Designing a nanobody against a Pontibacter lipocalin

A phenylalanine set between two prolines stands out in a loop of this target, a lipocalin family protein from Pontibacter. The binder is a nanobody (VHH) of 125 residues. Every structure and every effect on binding described here is a computer model's estimate, and none has been measured.

Target sequence: MKLTTIRSLLFALSILSFLTSCEKDEEDSELSRTELLTAETWNGDRILIGGQDAADYPGAANLVPDPKSLRITFNTDGTFTGQYTQNGQTIPASGNWELSEDEQTITGDFFGLASEAEIETLTTSNLNLTTTVQLPNFPFPLPAELRLVR

Starting nanobody: QVQLVESGGGSVQAGGSLRLSCAASGNTSSIKMMGWFRQGPGKEREGVASIFKRIGYTYYTDSVKGRFTISQDNAKNTIYLQMNSLKPEDTAMYFCAGGGLFVDDSGRFSPFDYWGRGTQVTVSS

The two are predicted to dock like this:
């Protein structure tokens, strides 16, 4: 009788521990995509061109920004501000952004590289965008990925 | 040096299909992107479709989207262009091209170092 009561309490505490972990995950999953995007400034981590890190191309600094210099803040009023460094020059950026109706794509201006991107990953700490970029004197759009963190 | 050889061109009536092949040989490890271009009578050469060999990303010009499919067989160093629902406007010399996605001496991407001789596609109405 008392032994059964103790086992029930220990079982309930174990369930609460799992629920606490799920609550943290549920908080992340319950945030809207707009809330995740607008929570704070995103910092650049990597730019991939053709599936290859832009840092691995000699002379890429003439074509794409320094990946670690990317900064973008999405505001709830539909504006964004940001900056990036290219060829040693810091360039401010601003404009408007909008999620698509299905919330899978963002329109805006992504560091002068693209005006539209697909959201590949969006968490509290990661934003990975896939897009195509049109580089000068290149006959096809190039596949690109912008990886941002915070 | 890389050599590109196209095949599969020919004549077909409007609405028909053709499949082009482009086999690459030589030092092909330097090729990261391949594509198809075409030049119609009295027109400038234009890009048709492209593929990134490692990641399989594809691009199509608007006039062929939904009708043409680019694909690859990396074991054979070959790309294909499946052309369906052909129109007389698709009549052109079709060229295969390939390159390494490298930055040239002027700081630009130089995507296509190698070109085939072309294969003729003629679509009659």

Residues are numbered sequentially along each chain, with no antibody numbering scheme, and all mutations are in the nanobody. Each variant is built on the current lead, meaning the best design so far. At first that is the starting nanobody, which the model cannot place on the target with confidence.

1. How does the F109Y, P111E variant stack up against the current lead on predicted binding? Roughly level. Both positions are in CDR3, and neither has reliable contacts beforehand. Y109 lies against target L135, P136, N137 and F138 and hydrogen bonds to the backbone of P136, N137 and F138, while E111 rests on target P139. Tyrosine adds a hydroxyl suited to exposed backbone, yet these plausible contacts bring no clear gain, and the mutations are dropped.

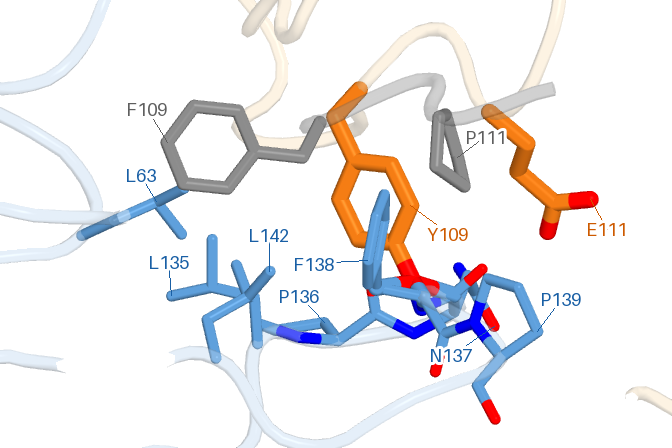
F109Y and P111E with target L63, L135 to P139 and L142; old side chains are gray, new ones orange and target residues blue. Only one of the repeated predictions is pictured each time, with dashes for its possible hydrogen bonds; a bond that most other predictions lack is treated as absent in the text.

2. How does the I55H, Y57W variant fare in the model compared with the current lead? About equally. These CDR2 mutations swap an aliphatic side chain for a polar ring and enlarge an aromatic one. The nanobody has no dependable placement before or after, so there are no contacts to interpret.

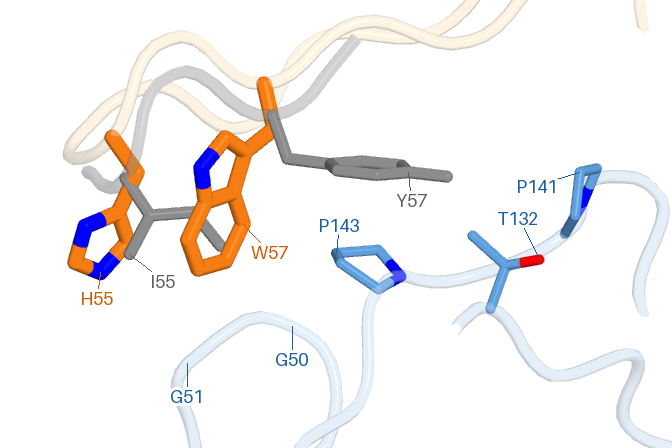
I55H and Y57W with target G50, G51, T132, P141 and P143.

3. Assume Y57F and P111I are introduced: is binding predicted to drop? No, it is predicted to stay level. CDR2 loses a hydroxyl, and CDR3 trades a rigid proline for a branched hydrophobic residue. The docking remains uncertain, so the tie says little about what either position prefers.

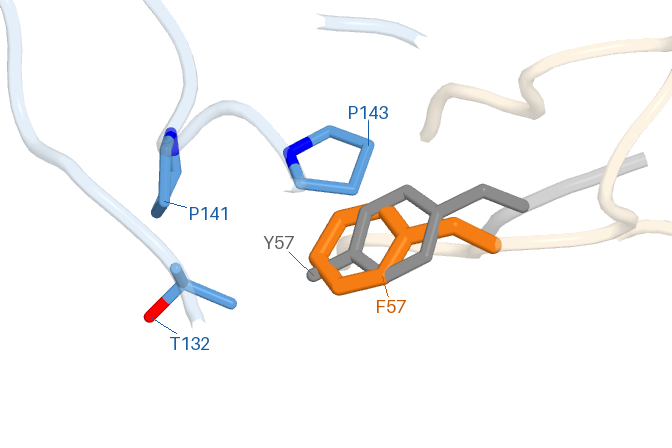
Y57F with target T132, P141 and P143.

4. Is modelled binding enhanced by R54K? No, it is essentially unaltered. This CDR2 mutation keeps the positive charge but offers fewer hydrogen bond donors. R54 has no trustworthy position on the target in the current lead, and K54 only grazes target G51, apparently too little to matter.

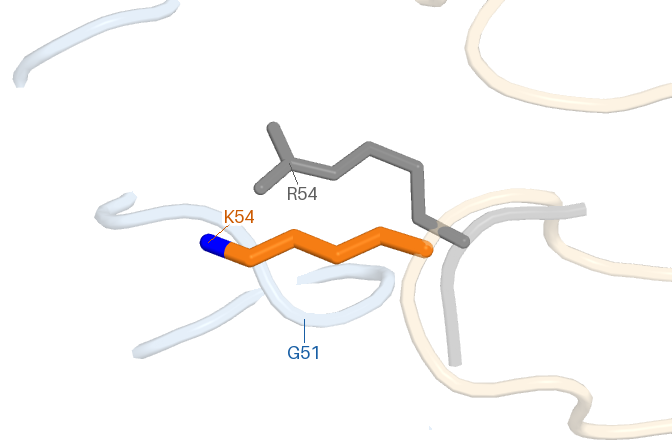
R54K with target G51.

5. Is the M33L variant predicted to be a stronger or weaker binder than the current lead? Neither; it is about on par. Leucine keeps this CDR1 position hydrophobic while making it branched and less flexible. With either residue, the model fails to settle on a binding mode.

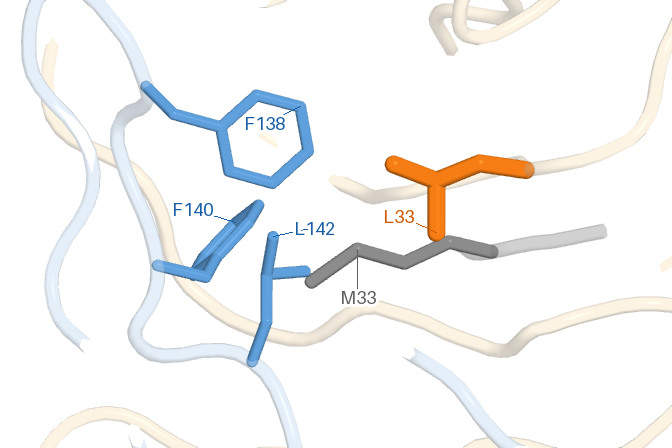
M33L with target F138, F140 and L142.

6. Does Y59V count as better, worse or a tie in the prediction? A tie. Valine replaces a broad aromatic ring in CDR2 with a small side chain. As neither design docks convincingly, this is no evidence that the ring would be dispensable in a formed interface.

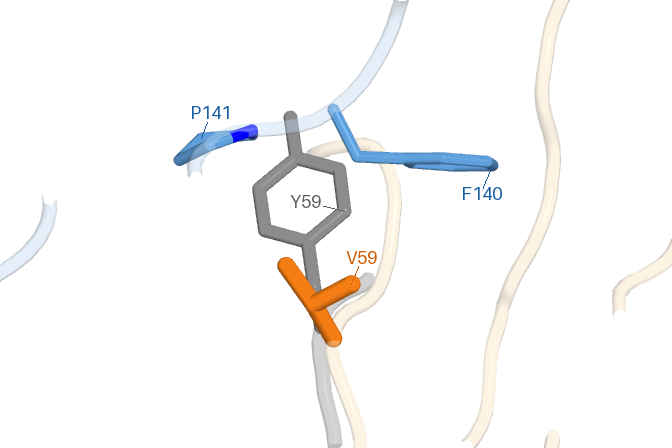
Y59V with target F140 and P141.

7. Where does the Y57V, R108N variant stand against the current lead on computed binding? Roughly level with it. The pair removes a ring from CDR2 and a positive charge from CDR3, and the placement stays unresolved. The starting nanobody is still the current lead.

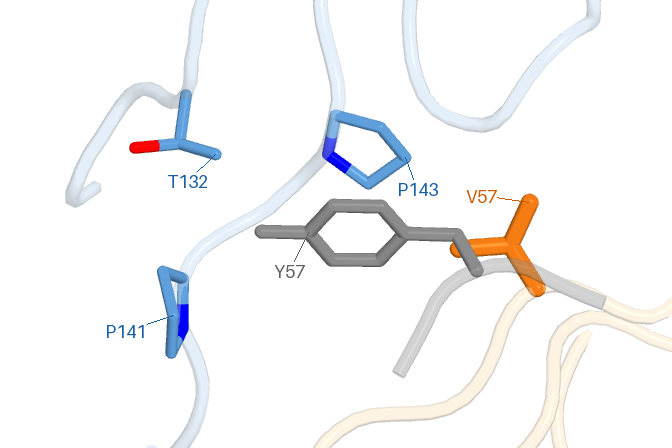
Y57V with target T132, P141 and P143.

8. How does the G100P, R108E variant fare against the target in the model? It fares better than the current lead. Where there was no reliable pose, P100 in CDR3 now makes a backbone hydrogen bond to target Q52, while E108, in the same loop, has no persistent contact. Replacing flexible glycine with proline may hold CDR3 in a useful shape, but the charge reversal could also act indirectly, so neither mutation can be credited alone. Both are carried forward.

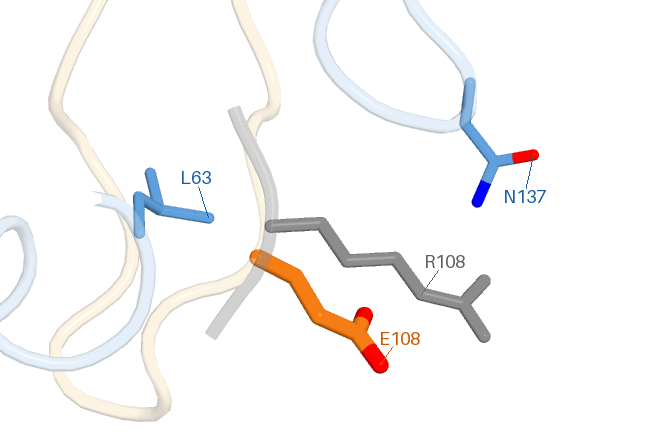
R108E with target L63 and N137.

9. Suppose G107Y is made: is binding predicted to fall? No, it is predicted to hold level. G107 in CDR3 lightly brushes target G59, N62 and L63, whereas Y107 packs against N62. A ring laid on a polar side chain may bury little hydrophobic surface, which would explain the lack of gain. Glycine stays.

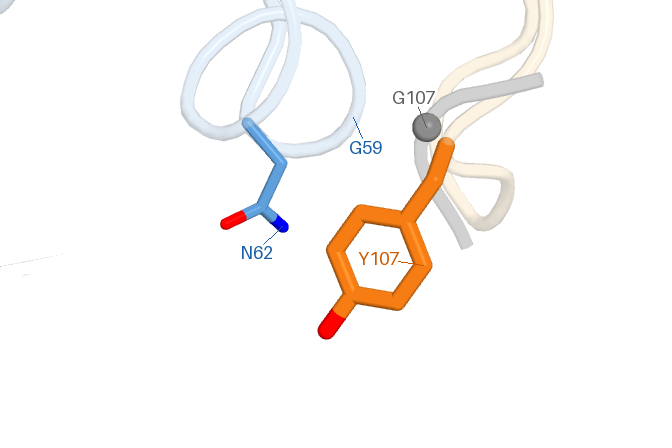
G107Y with target G59 and N62.

10. Does F52I enhance predicted binding? Yes, and by a large margin. F52 in CDR2 packs against target G50, L142 and P143; I52 keeps G50 and P143 but gives up L142. Meanwhile the nanobody's M33 gains contact with target F140 and L142, its I55 leaves target P143, and its L101 leaves target I49. The smaller side chain probably lets the target's hydrophobic loop settle against M33, a fit that the bulky ring may have obstructed. This variant becomes the current lead.

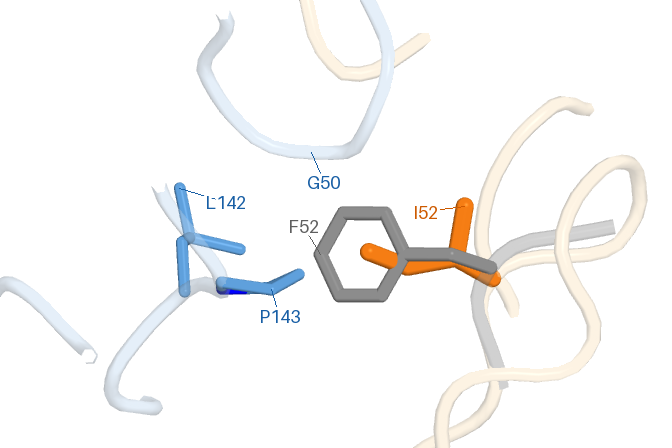
F52I with target G50, L142 and P143.

11. Is the S50G, Y57A variant expected to bind more strongly or more weakly than the current lead? Far more weakly. In the lead's CDR2, S50 sits against target F140 and Y57 against target P143. With both side chains cut back, the model can no longer place the nanobody confidently. Lost support for the target loop is a likely cause, though the mutations cannot be separated. The earlier ties involving position 57 come from designs with no settled interface to lose. Both mutations are discarded.

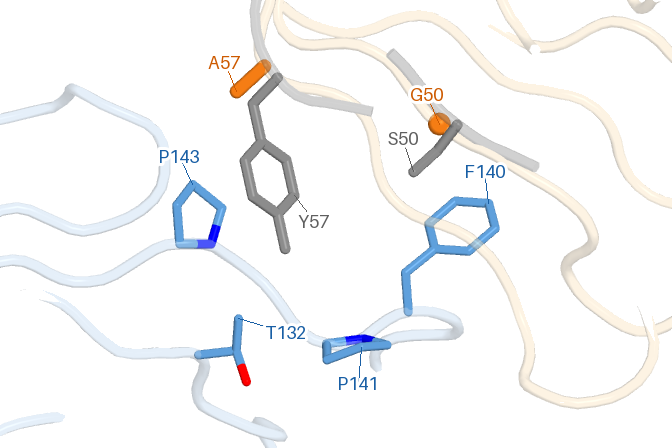
S50G and Y57A with target T132, F140, P141 and P143.

12. Is the Y57K, D104W variant better, worse or tied, as modelled? Worse. K57 in CDR2 still packs on target P143, as the tyrosine does, but a flexible charged chain may match a proline ring less well than a flat aromatic face. In CDR3, D104 just touches the target's own Y57, while W104 finds no lasting partner, so its extra bulk adds no interface. Either mutation could be responsible, and neither is kept.

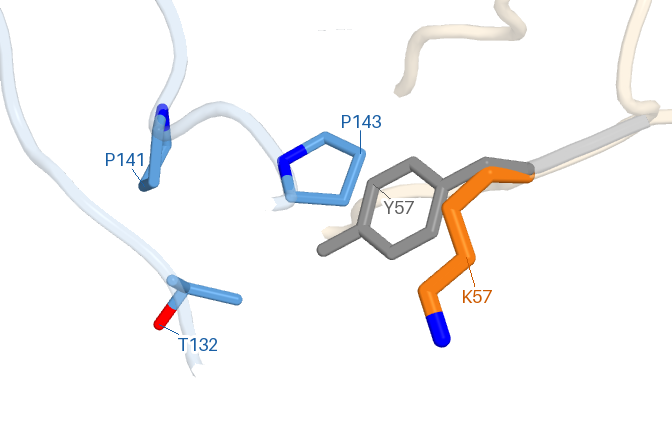
Y57K with target T132, P141 and P143.

13. How does G99N stack up against the current lead on predicted binding? Ahead of it. G99 in CDR3 makes no steady contact, whereas N99 packs against target F138. The rest of the loop adjusts: nanobody F102 exchanges target Q52 for P58, V103 gains target Y57 and L63, and L101 loses target G50 and L142. Asparagine seems to fill space beside the F138 ring and to steer CDR3 toward a neighbouring hydrophobic patch. The mutation joins the current lead.

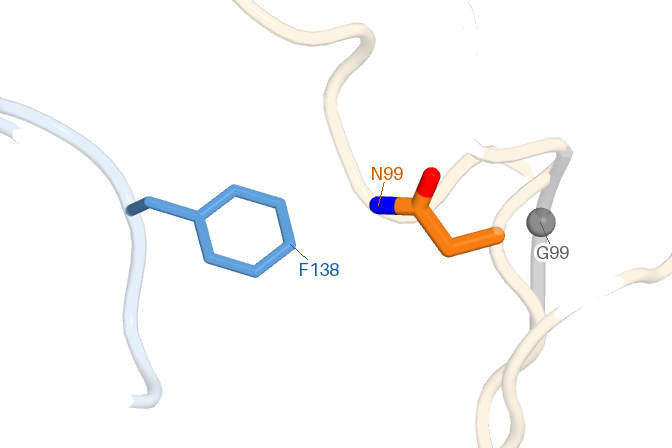
G99N with target F138.

14. How does S106L fare in the model compared with the current lead? About equally. Serine and leucine at this CDR3 position both merely skim target N62, so the added hydrophobic surface appears to go unused. A new backbone-to-backbone hydrogen bond between nanobody D104 and target G59 brings no clear benefit, and serine is retained.

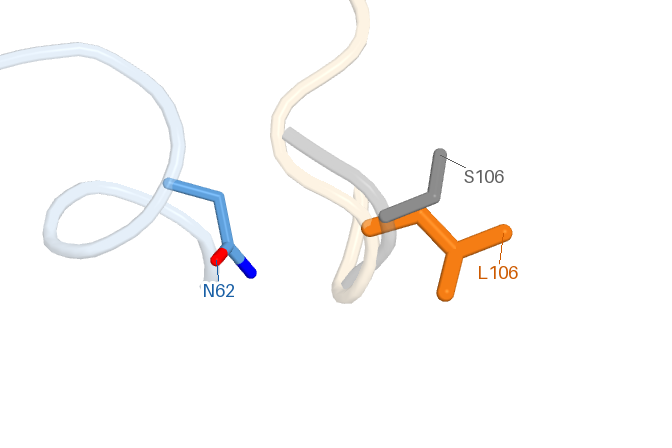
S106L with target N62.

15. Assume Y59F and D105S are introduced: is binding predicted to drop? No, it is predicted to stay level. F59 in CDR2 packs on target F140 and P141 just as tyrosine does, suggesting that the ring matters more than the hydroxyl. S105 in CDR3 preserves the hydrogen bond that D105 makes to target N62, as might be expected of a bond made through the backbone. Nanobody F109 loses its contact with target L63. The current lead is unchanged.

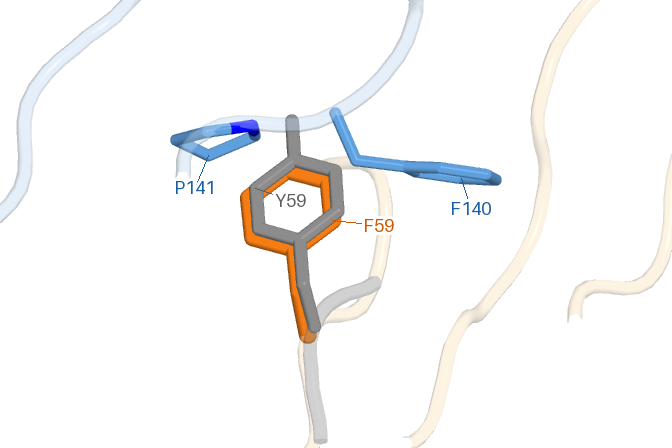
Y59F with target F140 and P141.

The best design overall is variant 13, which carries F52I, G99N, G100P and R108E. It is predicted to bind far better than the starting nanobody, and its interface is modelled with confidence.

Final nanobody: QVQLVESGGGSVQAGGSLRLSCAASGNTSSIKMMGWFRQGPGKEREGVASIIKRIGYTYYTDSVKGRFTISQDNAKNTIYLQMNSLKPEDTAMYFCAGNPLFVDDSGEFSPFDYWGRGTQVTVSS

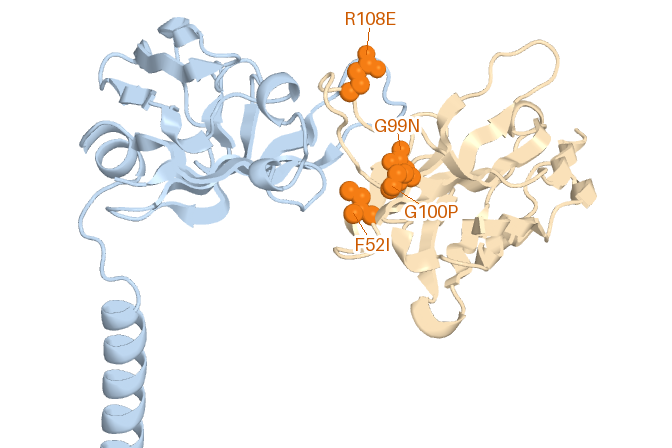
The whole final complex, with the target pale blue, the nanobody pale orange and side chains that differ from the start as orange spheres.

The predictions favor a hydrophobic cradle for the target loop from F138 to P143. Target F140 is surrounded by the nanobody's M33, framework F37, S50, Y59 and F112. The nanobody's F37 and F112 also meet target P139, while its Y59 and Y57 lay aromatic rings against target P141 and P143, respectively. Position 52 does much better with a compact isoleucine than with phenylalanine, and position 99 does better with asparagine against target F138 than with glycine.

Nonpolar side chains in CDR3 extend this core. F109 reaches target I49, Y57, L63, L135, F138 and L142, and the nanobody's F102 and V103 cover the patch around target Y57, P58 and L63. The P100 and E108 pair is favored as a unit. Hydrogen bonds link nanobody R54 to the backbone of target G51, and the backbone of nanobody D105 to target N62.

The predictions argue against a bulky ring at nanobody position 52, against trimming positions 50 and 57 together, and against pairing lysine at 57 with tryptophan at 104. Larger side chains at 106 or 107, beside target N62, earn nothing clear. What the models favor for this target is a close nonpolar fit around its loop of phenylalanines and prolines.